# Antibody Fv variants against a PadR family regulator

The target is a PadR family transcriptional regulator from a Gemmatimonadota bacterium.

Target sequence: MAEPVELVPGTLDMLILKAVAGEALHGFGIARWIESVTGDRLSVEEGALYPALHRMEAKGWLASEWQRSNRGRRARFYRITEEGRRELAARRVRWEGSVWAVDRILDAGE

Starting Fv, numbered sequentially along each chain: VH: QVQLVESGAEVKKPGSSVKVSCKASGGTFNSGSISWVRQAPGRGLEWMGRFRPRFDITNYAQNFPGRVTITADKSTSTVYMELRSLTSDDTAVYYCARFDMTTLDFVWGQGTMVTVSS VL: AIRMTQSPSTLSASVGDRVTITCRASQTIYTALAWYQQKPGKAPKLLIYDAGSLQSGVPSRFSGSGSGTEFTLTISSLQPDDFATYYCQQYISPNSYTFGQGTRLEIK

All structures and binding outcomes here come from computed predictions of the interface, not from measurements.

## The light-chain loops and CDR-H2

VL Thr31→Arg/Ile92→Leu improves predicted binding, and this variant becomes the parent. In CDR-L1, threonine only grazes target Tyr50 and Arg76, whereas the longer arginine packs against both and hydrogen-bonds to target Tyr78, despite sharing the charge of Arg76. In CDR-L3, leucine keeps isoleucine's packing on target Gly47 and Tyr50 and its backbone hydrogen bond to Gly47. VL Ser53 also gains a hydrogen bond to the backbone of target Arg74. The new contacts point toward VL Arg31, but the paired changes cannot be credited separately.

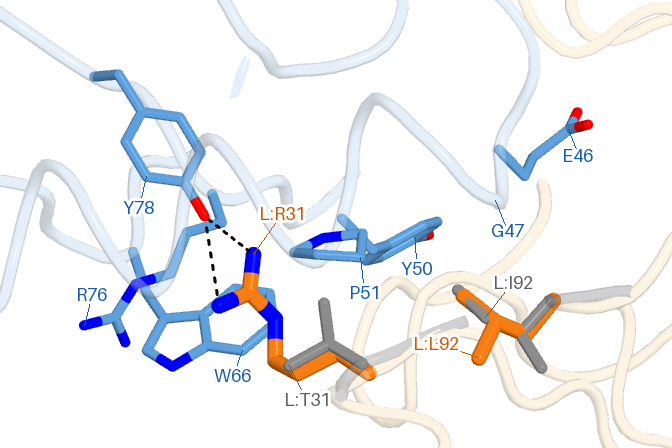
VL Thr31→Arg/Ile92→Leu near target Gly47, Tyr50, Arg76 and Tyr78, with old side chains gray, new ones orange and target residues blue. Dashes in these pictures mark polar contacts in a single prediction; the text counts only contacts that most of the models share.

VH Arg54→Gln, in CDR-H2, is predicted to be very damaging, and the complex cannot be modelled reliably. The parent's arginine forms a salt bridge with target Asp40 and packs against it and the like-charged Arg32. Neutral glutamine cannot supply that ion pair, which probably matters more than any relief from repulsion.

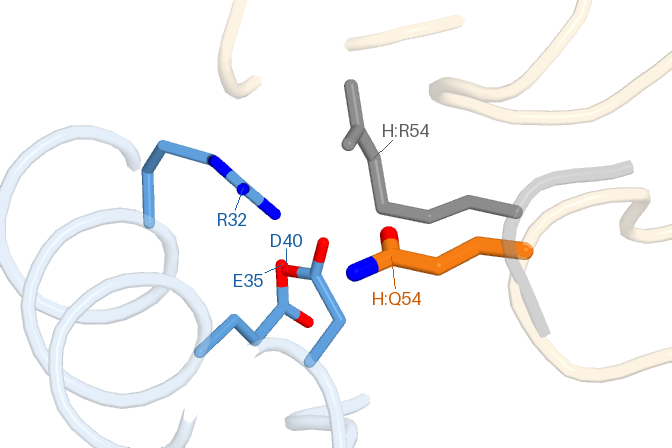
VH Arg54→Gln superimposed on the parent's pose, beside target Arg32, Glu35 and Asp40.

With VH Phe55→Leu/VL Tyr30→Phe, predicted binding is sharply reduced and no trustworthy pose emerges. In the parent, VH Phe55 rests on target Glu35, Asp40 and Ser43, while VL Tyr30 lies against helical Tyr50, Pro51 and His54. The variant gives up a ring at one site and a hydroxyl at the other, and either could be responsible.

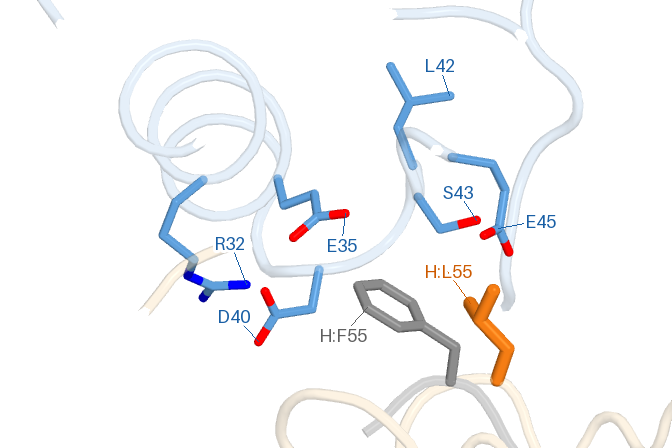
VH Phe55→Leu overlaid on the parent's pose, near target Glu35, Asp40 and Ser43.

VH Arg54→Gln/VL Ser56→Pro comes out far behind in the prediction, again without a dependable pose. VL Ser56, in CDR-L2, touches target Arg73 in the parent. Removing the arginine that pairs with target Asp40 has a similar effect alone, so little can be concluded about proline.

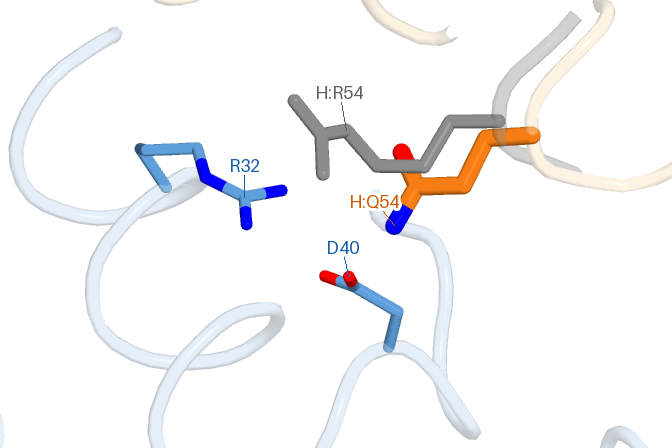
VH Arg54→Gln placed on the parent's pose, next to target Arg32 and Asp40.

VH Arg52→Gln is predicted to impair binding severely. This CDR-H2 arginine forms salt bridges with target Glu35 and Glu45, whereas glutamine merely brushes Glu45 and the pose shifts. A positive charge between these carboxylates appears to help position the Fv.

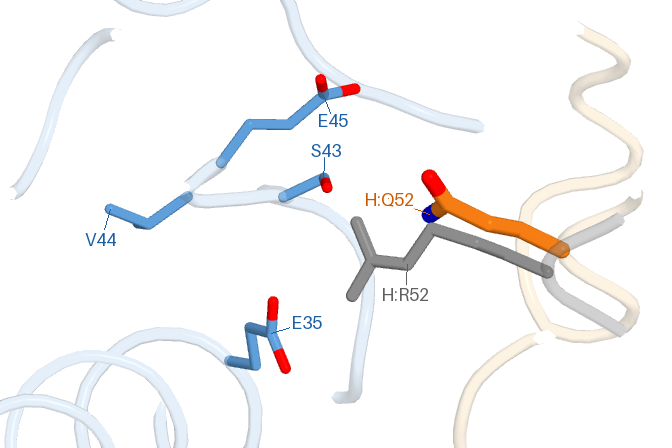
VH Arg52→Gln beside target Glu35 and Glu45.

The variant VH Phe55→Met/VL Ser56→Arg is predicted to bind more weakly. Methionine preserves the packing on target Glu35, Asp40 and Ser43. The new arginine still touches target Arg73 but brings a like charge close to it, and VL Ser53 loses its hydrogen bond to the target Arg74 backbone. Repulsion is a plausible cause, although neither change is isolated.

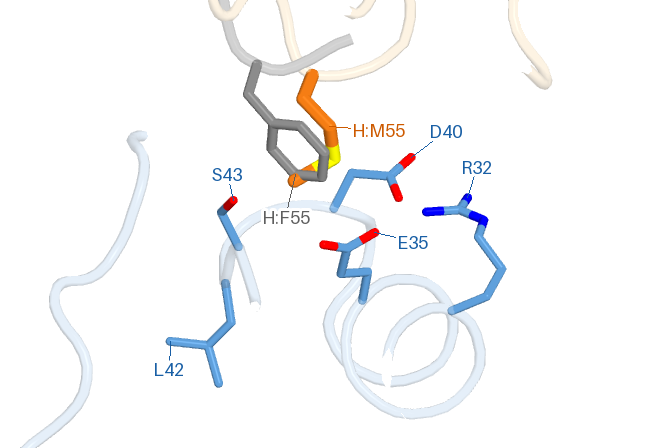
VH Phe55→Met near target Glu35, Asp40, Leu42 and Ser43.

VL Tyr30→Phe on its own greatly reduces predicted binding and leaves the pose uncertain, which is enough to account for the earlier pairing with VH Phe55→Leu. Only the hydroxyl is removed. The parent shows packing on target Tyr50, Pro51 and His54 but no hydrogen bond from that group, so the contacts do not explain the size of the effect.

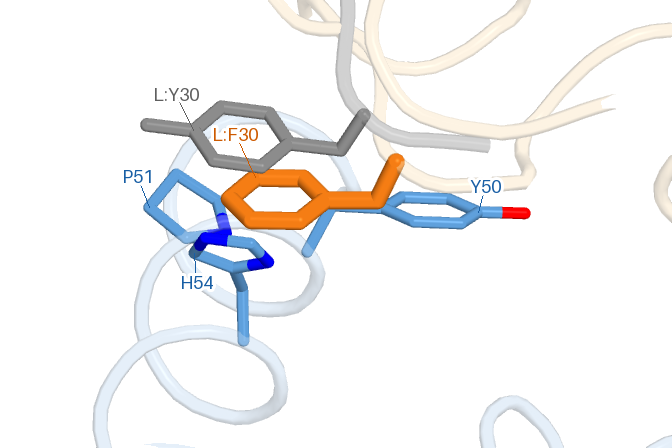
VL Tyr30→Phe superimposed on the parent's pose, against target Tyr50, Pro51 and His54.

## CDR-L2 and the target's strands

VL Leu54→Asp is predicted to be advantageous and is carried forward into the new parent. Leucine makes only marginal contact with target Arg73 and Arg74. Aspartate packs against both, forms a salt bridge with target Arg68, and hydrogen-bonds to the Arg74 backbone, while its own backbone bonds to Arg73 and Arg74. A short acidic side chain seems well matched to these arginine-rich strands, offering both opposite charge and hydrogen-bond acceptors.

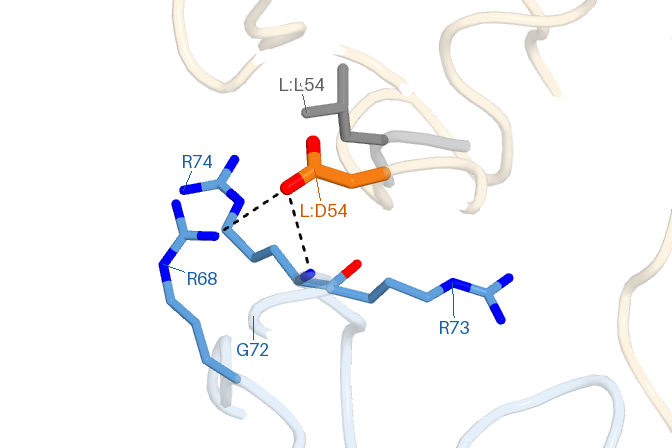
VL Leu54→Asp beside target Arg68, Arg73 and Arg74.

VL Gly52→Glu comes out behind in the prediction. Glutamate gains packing on target Trp66 and a salt bridge with Arg76, but glycine's backbone hydrogen bond to target Arg74 disappears. The close approach that glycine permits may be worth more than an added ion pair.

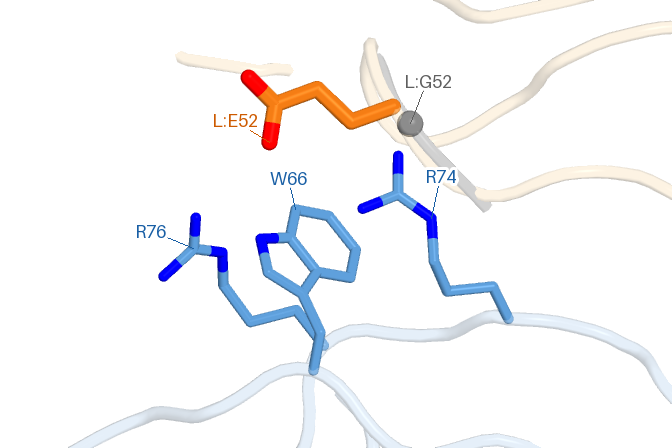
VL Gly52→Glu among target Trp66, Arg74 and Arg76.

## Around target Phe28 and Tyr50

For VL Tyr30→Leu, predicted binding is strongly reduced. Leucine still packs on target Tyr50, Pro51 and His54, but VL Arg31 loses its packing on Tyr50, and VL Tyr91 its packing on target Phe28 and Glu46. Taken with the phenylalanine result, this suggests that the whole tyrosine side chain helps seat the light chain and that hydrophobic contact alone is insufficient.

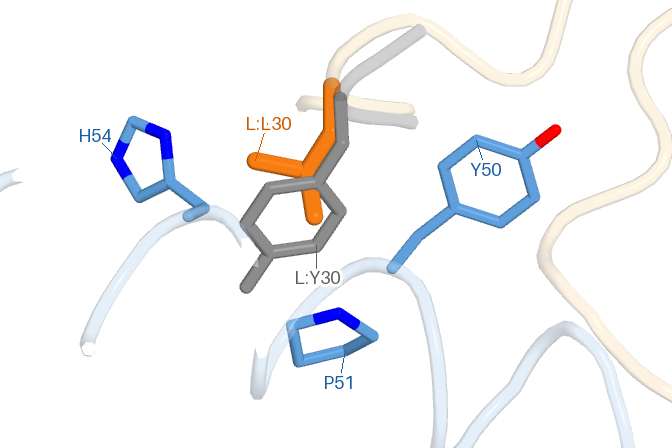
VL Tyr30→Leu against target Tyr50, Pro51 and His54.

VH Met101→Gln, in CDR-H3, is predicted to be tolerated, with no clear gain, so the parent is retained. Methionine packs on target Phe28, while glutamine only skims Phe28, Glu35 and Glu46. Other residues around the Phe28 ring, including VH Phe99 and Leu104, may make this contact dispensable.

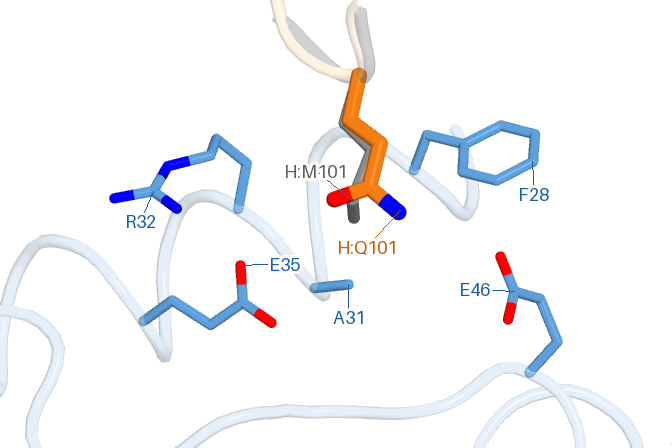
VH Met101→Gln near target Phe28, Glu35 and Glu46.

VL Leu92→Gln is predicted to be highly damaging and yields no reliable model of the complex. Leucine, like the original isoleucine, packs on target Gly47 and Tyr50 and makes a backbone hydrogen bond to Gly47. Glutamine could in principle keep that bond, so the likelier problem is a polar amide on a surface suited to an aliphatic group.

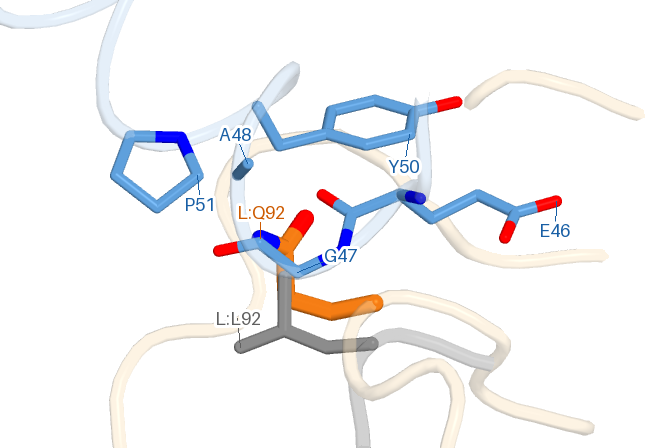
VL Leu92→Gln overlaid on the parent's pose, near target Gly47, Tyr50 and Pro51.

## CDR-L1 and the CDR2 loops

The variant VL Arg31→Ser/Asp54→Leu is predicted to bind much more weakly. Serine retains packing on target Tyr50 but loses arginine's contacts with Trp66 and Arg76 and its hydrogen bond to Tyr78. Leucine keeps only the backbone pairing with target Arg74, giving up the Arg68 salt bridge. New hydrogen bonds from the VH Thr103 backbone to target Arg73 and from VL Ser53 to the target Arg76 backbone do not compensate. Reversing the favorable aspartate change probably contributes, leaving the serine's share uncertain.

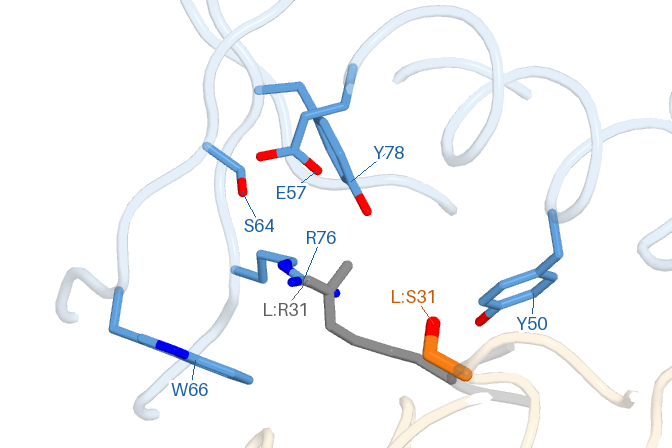
VL Arg31→Ser near target Tyr50, Trp66, Arg76 and Tyr78.

VH Phe55→Leu/VL Arg31→Asp falls far behind in the prediction. Aspartate stays on target Tyr50 and forms a salt bridge with Arg76, but no longer reaches Trp66 or Tyr78. Leucine touches target Pro4 and Ser43 in place of phenylalanine's Glu35, Asp40, Leu42 and Ser43. VH Met101 also loses target Phe28, and VL Tyr91 loses its Glu46 packing and Tyr50 hydrogen bond. The cost cannot be assigned to one change, but pairing charges with Arg76 does not offset it.

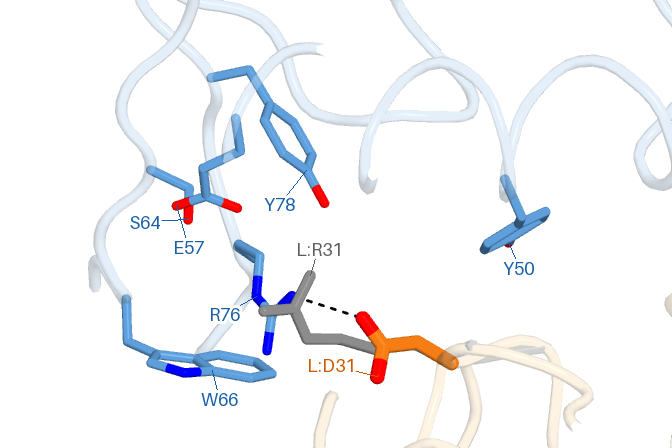
VL Arg31→Asp beside target Tyr50, Trp66, Arg76 and Tyr78.

VH Phe55→Gln leaves predicted binding essentially unchanged, and the parent is kept. Glutamine gives up the ring's packing and only lightly touches target Pro4 and Ser43. VH Arg54 is no longer close to the like-charged target Arg32, and VL Asp54 loses its packing on target Arg74. The ring therefore seems dispensable, which suggests that the accompanying VL changes may account for the earlier variants at VH position 55.

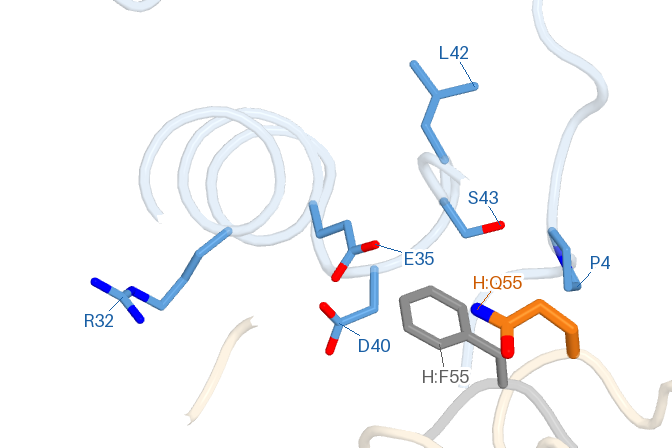
VH Phe55→Gln near target Pro4, Asp40 and Ser43.

## What the predictions favor

The best design carries VL Thr31→Arg/Leu54→Asp/Ile92→Leu. It is predicted to bind much more tightly than the starting Fv, and its interface is modelled with confidence.

Final Fv: VH: QVQLVESGAEVKKPGSSVKVSCKASGGTFNSGSISWVRQAPGRGLEWMGRFRPRFDITNYAQNFPGRVTITADKSTSTVYMELRSLTSDDTAVYYCARFDMTTLDFVWGQGTMVTVSS VL: AIRMTQSPSTLSASVGDRVTITCRASQTIYRALAWYQQKPGKAPKLLIYDAGSDQSGVPSRFSGSGSGTEFTLTISSLQPDDFATYYCQQYLSPNSYTFGQGTRLEIK

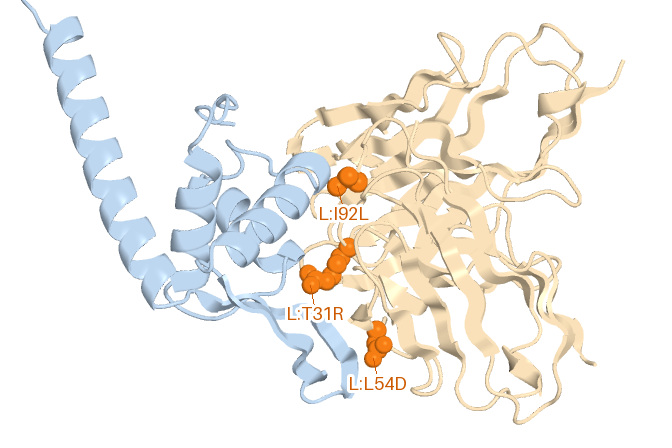
The final complex, with the target pale blue, the Fv pale orange and the side chains that differ from the start as orange spheres.

The predictions favor opposite charges at the two flanks of the site. Arginines at VH 52 and 54 meet target Glu35 and Asp40, and aspartate at VL 54 meets the basic strands at target Arg68, Arg73 and Arg74. Glycine at VL 52 preserves backbone contact with those strands.

Around target Tyr50, they favor tyrosine at VL 30 and a branched aliphatic residue at VL 92. Arginine at VL 31, reaching target Trp66 and Tyr78, is also favored, although that evidence comes only from paired changes. VH 55 and 101 each tolerate glutamine.

The changes to avoid are neutralizing VH Arg52 or Arg54, replacing VL Tyr30 even with phenylalanine, making VL 92 polar and, less certainly, placing a positive charge at VL 56. A salt bridge to target Arg76 is not predicted to help when it comes at the expense of existing packing or backbone hydrogen bonds.